User: A binder has to pay for stripping water from a surface that mixes aromatic rings, polar side chains and exposed backbone. How can a nanobody do that on this bacterial YybH family protein?

Target: MKEPLEGLSLYFQKRHVFIAAFCWIFINPVSAENILAQSSEQQIRAVREASNAALKALDEEANSEFLTDDVLITTGNGTLISGKDKLRDYIADASDAQPMYWVRTPDEIIVNDVRGLAWEAGVWHGYHADDINGETSVFHGNYAAQWIRKSGEWKIQSQLFVTLN

Starting nanobody: QVQLVESGGGLVQSGDSLRLSCTASGRSIGDLILGWYRQAPGKRRELVADISSGGSTNYADSVKGRFTISRDNTKDTVYLQMNSLKPEDTAVYYCNAVDPDRMVDYWGKGTQVTVSS

The predicted pose of the binder on its target:
Amino acid sequence: MKEPLEGLSLYFQKRHVFIAAFCWIFINPVSAENILAQSSEQQIRAVREASNAALKALDEEANSEFLTDDVLITTGNGTLISGKDKLRDYIADASDAQPMYWVRTPDEIIVNDVRGLAWEAGVWHGYHADDINGETSVFHGNYAAQWIRKSGEWKIQSQLFVTLN
Amino acid sequence: QVQLVESGGGLVQSGDSLRLSCTASGRSIGDLILGWYRQAPGKRRELVADISSGGSTNYADSVKGRFTISRDNTKDTVYLQMNSLKPEDTAVYYCNAVDPDRMVDYWGKGTQVTVSS
């Protein structure tokens, strides 16, 4: 498991703690804000960052841990993929190829905590592996994603990609 | 299995022309982004030219006006016409094909181009 989501480790590097109302006044408001900043949106952003890192490392197994087993994906050229097994098969069909990676950058994340669901939308850029051409993207597009909270963890339940250029 | 095979490289004089060819086997190229990259000793591999599935082209500034990329999908082949060659064009030239749907690419083994002054 590469680059696990460790909210507390990230939180600790920013030096934050509990009991916000009272501690803010007298001890350390930065610590209290870190505890409060572990919102569902921030958890989702952390998972997206870990997913981007896994893809850049070409670690498909690590990235698959951020998806539900029944994830639905519409690829940038319109191919429909249903479930992790089909995604693995789709990737394996190009086993003689060099993997590329892409980076998703969210423009917005909107959370419904009562339902345990979230909306993400943004842009993505695709790159050659390694440091070819100074890390200039080869192609890009838009994406949207639906997130679901299962067993206390946010996972990607569906993603839609459109290649625009 | 997809394979890309380059041909047409060699040793030429400054000012000469060469035409590189790259033929794909194992897959039709119609949906792929095709490109030529080059690598001189001690430098990173850099884009020379690419051509989209729809025929739109992009060139490095150093080759604009001298090099022309083209594709023939019926022969599964991409070409690089290199005119007015300079010693600075000396490099190994690599064919590249990108599958944007699967987020993978394929590379040829390269062909040497050497331009003497």
């Amino acid at each position: 498991m590469k680059e696990p989501l460790e909210g507390l480790s990230l939180y600790f590097q920013k030096r934050h703690v509990f009991i916000a109302a009272f501690c803010w006044i007298f001890i350390n408001p930065v610590s209290a804000e870190n505890i409060l900043a572990q919102s569902s949106e921030q958890q989702i952003r952390a998972v997206r960052e870990a997913s981007n890192a896994a893809l850049k490392a070409l670690d498909e197994e690590a990235n698959s841990e951020f998806l539900t087993d029944d994830v639905l994906i519409t690829t940038g050229n319109g191919t429909l993929i249903s479930g992790k097994d089909k995604l693995r098969d789709y990737i394996a069909d190009a086993s003689d190829a060099q993997p590329m990676y892409w980076v998703r950058t969210p423009d917005e994340i909107i959370v419904n905590d009562v339902r345990g669901l979230a909306w993400e939308a943004g842009v993505w850029h695709g790159y050659h592996a390694d440091d070819i051409n100074g890390e200039t993207s080869v192609f890009h597009g838009n994406y949207a994603a639906q997130w679901i909270r299962k067993s206390g963890e946010w996972k990607i339940q569906s993603q839609l990609f459109v290649t625009l250029n | 299995q997809v394979q890309l095979v380059e041909s047409g490289g060699g040793l030429v004089q400054s000012g000469d022309s060469l035409r590189l060819s790259c033929t794909a086997s194992g897959r039709s190229i119609g949906d792929l982004i095709l490109g030529w990259y080059r690598q001189a000793p001690g430098k990173r591999r850099e884009l020379v030219a690419d051509i989209s599935s729809g025929g739109s082209t992009n060139y490095a500034d150093s080759v604009k006006g001298r090099f022309t990329i083209s594709r023939d999908n019926t022969k599964d082949t991409v070409y690089l016409q290199m005119n007015s060659l300079k010693p600075e064009d000396t490099a190994v030239y690599y064919c590249n094909a990108v599958d944007p749907d699967r987020m993978v690419d394929y590379w040829g083994k390269g062909t040497q181009v050497t331009v003497s002054s």

Advisor: In general, by fitting the nonpolar patches closely and replacing the hydrogen bonds that water made. All structures and binding outcomes here are computed, not measured. Nanobody residues are numbered sequentially, without an antibody scheme.

User: The first round is R102G in CDR3. The starting design has no reliable placement on the target, so the arginine's contacts are unknown. Is the change neutral for binding?

Advisor: No, it is predicted to be detrimental, and R102 stays. The variant cannot be placed reliably either, so contacts offer no explanation.

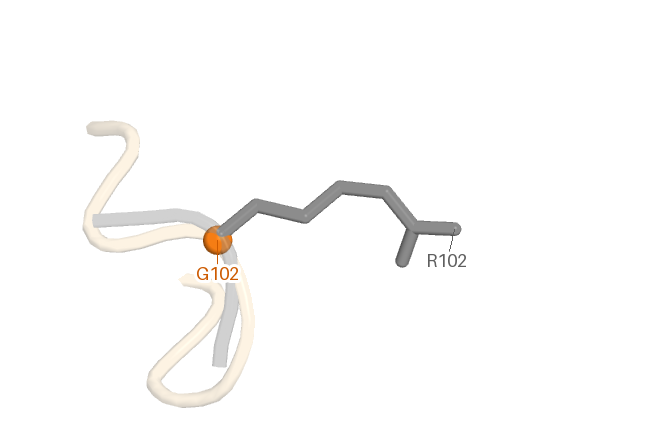
R102G, with the old binder laid onto the new pose, the old side chain gray and the new orange; target residues, blue in these close-ups, are too distant to draw. Only one of the repeated predictions is pictured each time, with dashes for its possible hydrogen bonds; the text follows the consensus of the predictions, so the two can differ.

User: Suppose someone swaps in M103P, at another CDR3 position with unknown contacts. Is that an upgrade?

Advisor: Yes, a predicted upgrade, and it is carried forward. The binder now has a defined pose, in which P103 makes a backbone-to-backbone hydrogen bond with target M100 and rests against M100, Y101 and W102. Proline probably stiffens the loop in a suitable shape while offering its ring to this nonpolar patch.

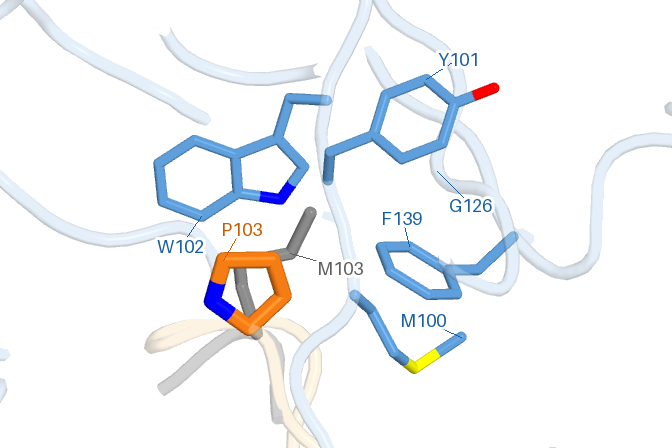
M103P with target M100, Y101, W102 and F139.

User: N96, at the base of CDR3, only grazes target H128. Does N96S retain less affinity than the best design so far?

Advisor: Yes, it is predicted to retain far less, and the pose becomes uncertain. So slight a contact hardly explains that; asparagine may instead support the loop's shape. N96 stays.

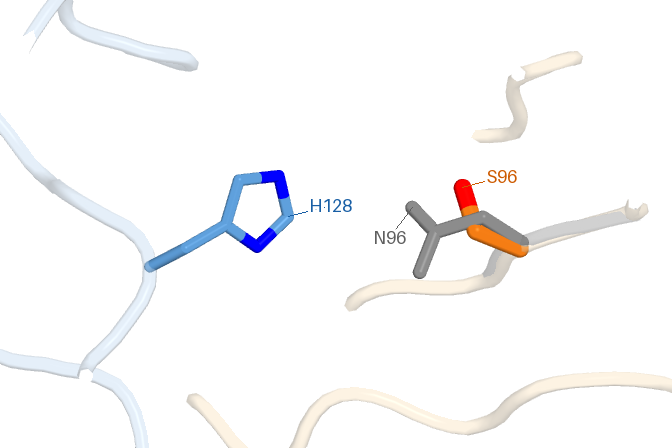
N96S laid onto the earlier pose, beside target H128.

User: Binder R102 now hydrogen-bonds to the backbone of target Y90 and lies against Y90 and A94. How does R102V rank against the best design so far?

Advisor: Far below it in predicted binding, with no dependable pose, so arginine remains. A short, branched valine probably cannot reach along this target helix.

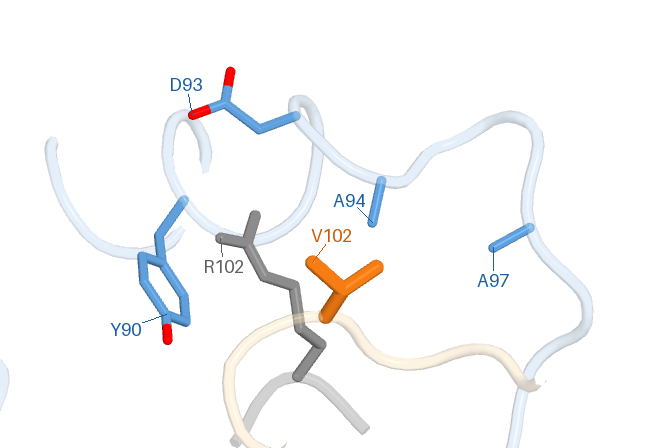
R102V laid onto the earlier pose, with target Y90, D93, A94 and A97.

User: D105 in CDR3 pairs its backbone with that of target Q98, touches M100 and hydrogen-bonds to H128. Briefly, what is the expected effect of D105E?

Advisor: It is expected to enhance binding greatly, and it is kept. E105 preserves those interactions and adds packing against Q98 and H128. The extra methylene likely lets the acid reach the histidine with a snugger fit. Elsewhere, binder P100 gains contact with target T163 and binder D101 with target G76, while binder W107 loses its packing against Q98 and H128.

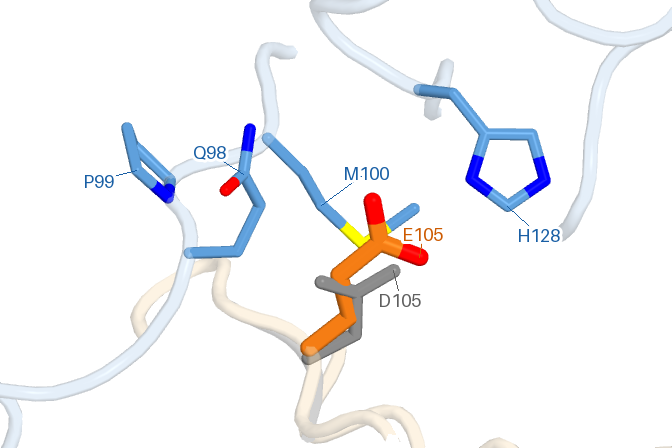
D105E with target Q98, P99, M100 and H128.

User: Y106 in CDR3 sits against target A97. Is binding preserved with Y106L?

Advisor: No, predicted binding is sharply reduced and the placement is unreliable, so Y106 stays. The flat ring may cover the alanine or brace CDR3 in a way leucine cannot, though that contact alone does not account for so large a loss.

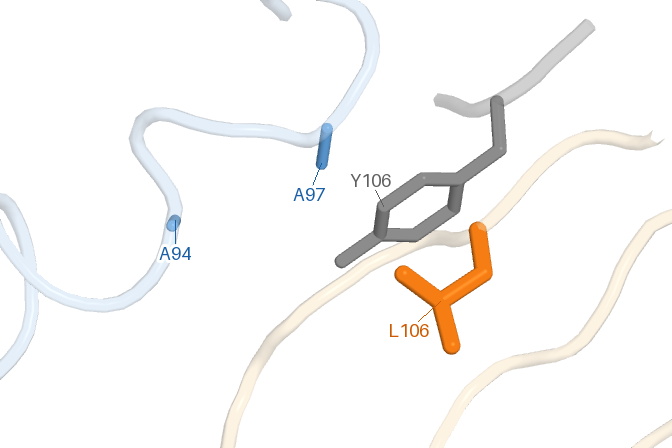
Y106L with target A94 and A97.

User: V98 in CDR3 nestles against target M100 and F139. Is V98M neutral as far as binding goes?

Advisor: No, it is computed to be detrimental and is dropped. The methionine keeps both contacts and reaches target V138, and binder D31 gains a backbone hydrogen bond to target N77. However, framework Y37 loses its packing against target I132, and framework R44 loses its packing and salt bridge with target D131. The longer side chain seems to shift the binder at the framework's expense.

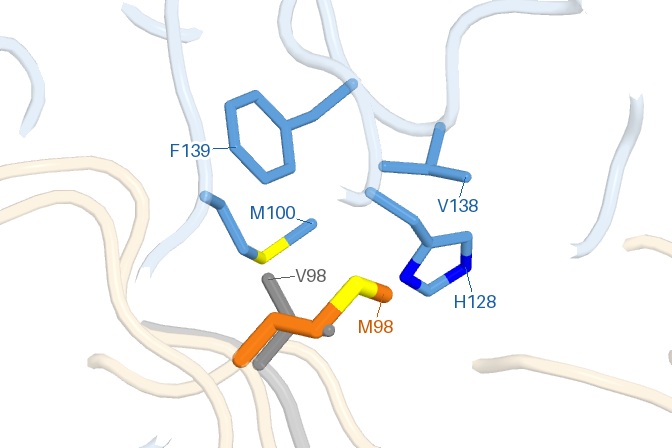
V98M with target M100, H128, V138 and F139.

User: S52 in CDR2 hydrogen-bonds to target N165. Would swapping in S52F be an upgrade?

Advisor: Yes, it is modelled as an upgrade and joins M103P/D105E in the best design so far. F52 gives up the hydrogen bond but lies against target F139 and N165. Burying aromatic surface probably repays more than a hydrogen bond that water can also supply.

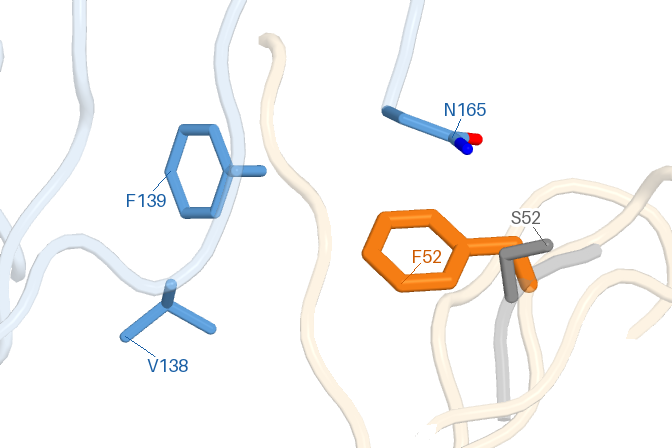
S52F with target V138, F139 and N165.

User: D101 in CDR3 fits against target G76 and N77, hydrogen-bonding to their backbone and to T163. Does D101T hold less affinity than the best design so far?

Advisor: Yes, much less by prediction, and no trustworthy pose remains. Threonine's single hydroxyl probably cannot replace a carboxylate that accepts hydrogen bonds from several directions. D101 is retained.

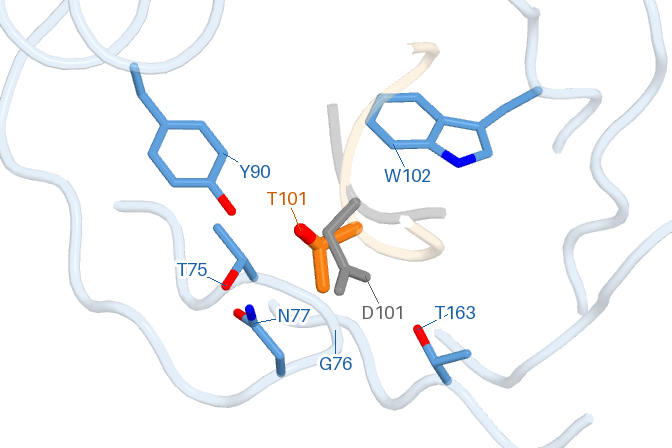
D101T laid onto the earlier pose, with target T75, G76, N77 and T163.

User: V104 in CDR3 touches target A94, A97 and Q98. Where does V104P rank against the best design so far?

Advisor: Far below it in computed binding, with the pose unresolved, so valine stays. A second proline directly after P103 removes a backbone NH and may restrict the loop enough to spoil the backbone pairing on either side.

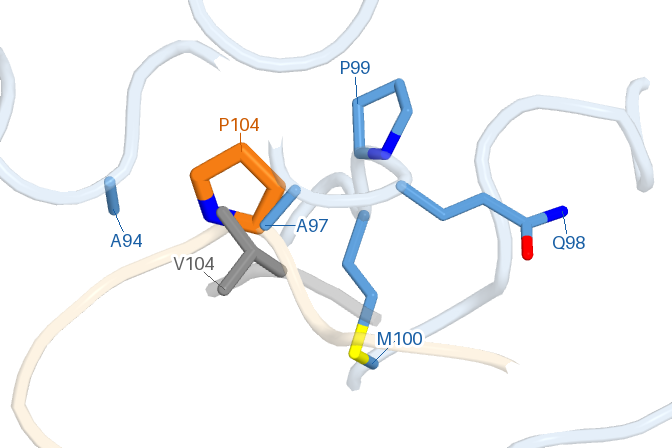
V104P with target A94, A97, Q98 and M100.

User: Binder V98 still contacts target M100 and F139. In short, what effect should V98F have?

Advisor: It is expected to diminish binding greatly and is not kept. No convincing pose emerges, plausibly because the rigid ring needs more room than valine occupies.

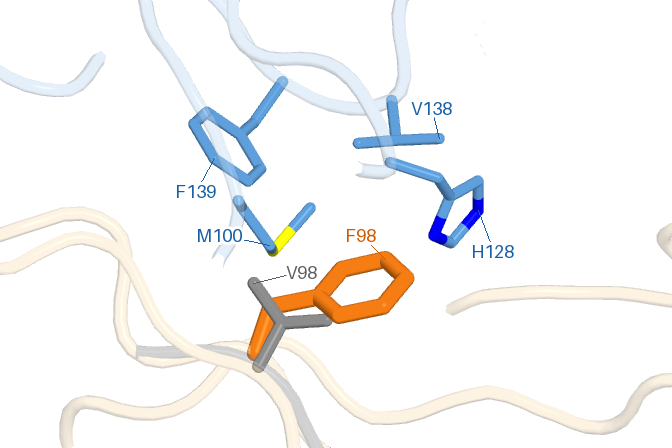
V98F with target M100, H128, V138 and F139.

User: F52 in CDR2 rests on target F139 and N165. Does F52N preserve binding?

Advisor: No, modelled binding falls steeply and the placement becomes doubtful, so F52 remains. Asparagine can hydrogen-bond, as serine does, but the target's F139 appears to suit a broad nonpolar partner better than either.

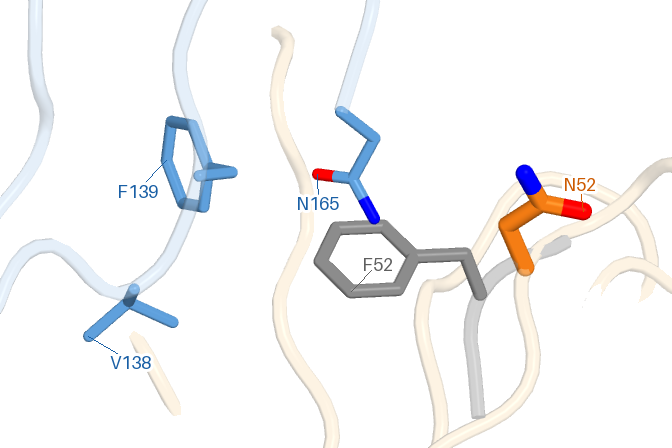
F52N with target V138, F139 and N165.

User: In the best design so far, R102 touches target Y90 and hydrogen-bonds to its backbone. Is R102K a neutral change?

Advisor: Yes, about neutral in the predictions, and arginine is retained. Lysine lacks the hydrogen bond but lies along target Y90 and A94. Set beside glycine and valine, this suggests that length, perhaps with positive charge, matters more than that particular bond.

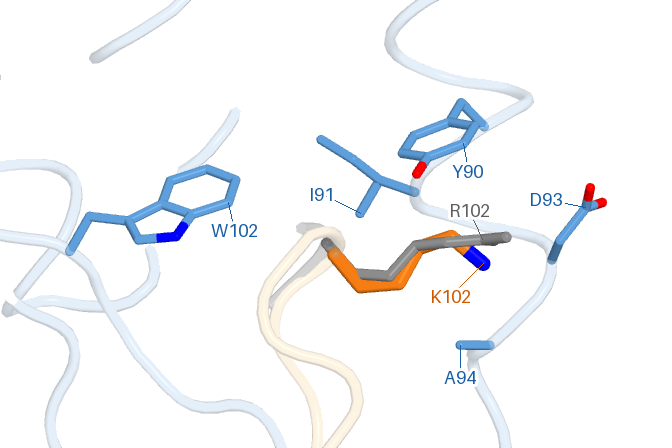
R102K with target Y90, I91, D93 and A94.

User: Suppose V98W replaces the CDR3 valine that meets target M100 and F139. Is that an upgrade?

Advisor: No, it is a large predicted downgrade without a credible pose, and valine stays. Crowding is the likely cause: flexible methionine can be accommodated at a cost, whereas neither aromatic side chain seems to fit.

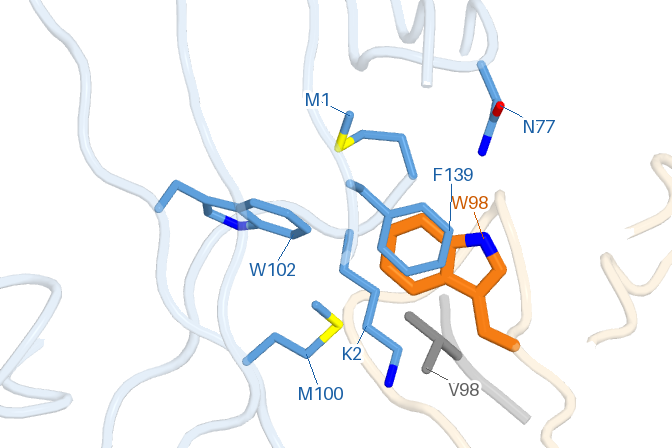
V98W with target N77, M100, W102 and F139.

User: Binder D101 still bonds to target T163 and the backbone of G76 and N77. Does D101R retain less affinity than the best design so far?

Advisor: Yes, its computed affinity is far lower and its placement uncertain, so it is discarded. Arginine puts a long, positive hydrogen-bond donor where a compact, negative acceptor sits. As with threonine, losing the carboxylate probably undoes the network.

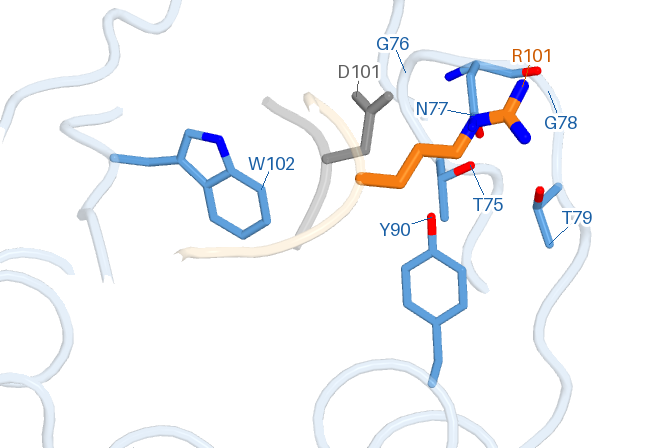
D101R laid onto the earlier pose, with target G76, N77, G78 and T79.

User: Which design comes out best overall?

Advisor: The one carrying S52F/M103P/D105E, which is predicted to bind far better than the start and has a confidently modelled interface.

Its sequence: QVQLVESGGGLVQSGDSLRLSCTASGRSIGDLILGWYRQAPGKRRELVADIFSGGSTNYADSVKGRFTISRDNTKDTVYLQMNSLKPEDTAVYYCNAVDPDRPVEYWGKGTQVTVSS

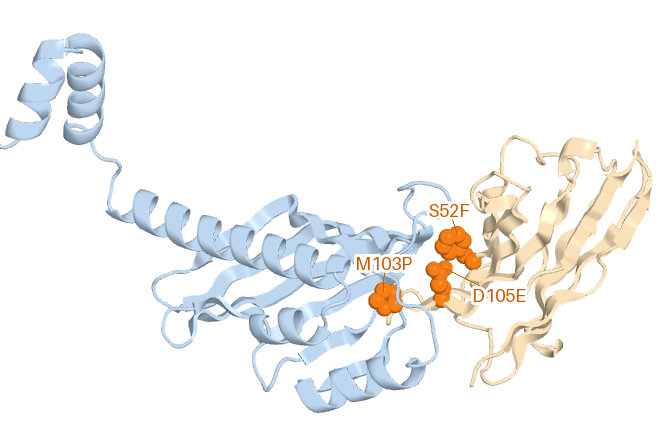
The whole final complex, with the target pale blue, the binder pale orange and the S52F/M103P/D105E side chains as orange spheres.

User: What does this target want from a binder?

Advisor: The predictions favor a CDR3 that pairs its backbone with target Q98 and M100. Within that loop they favor proline at 103 against target M100, Y101 and W102, glutamate at 105 reaching target H128, and aspartate at 101 facing the backbone of target G76 and N77. A long, positive side chain at 102, either arginine or lysine, suits the helix at target Y90.

Around target F139, they favor an aromatic ring at binder position 52 but a compact valine at 98. The modelled interface also includes the framework, with Y37 against target H128 and I132 and R44 forming a salt bridge with target D131.

They argue against extra bulk at binder position 98, small polar residues at 52, losing the acid at 101, short side chains at 102 and proline at 104. They also favor keeping binder N96 and Y106, which appear to matter more than their modest contacts suggest.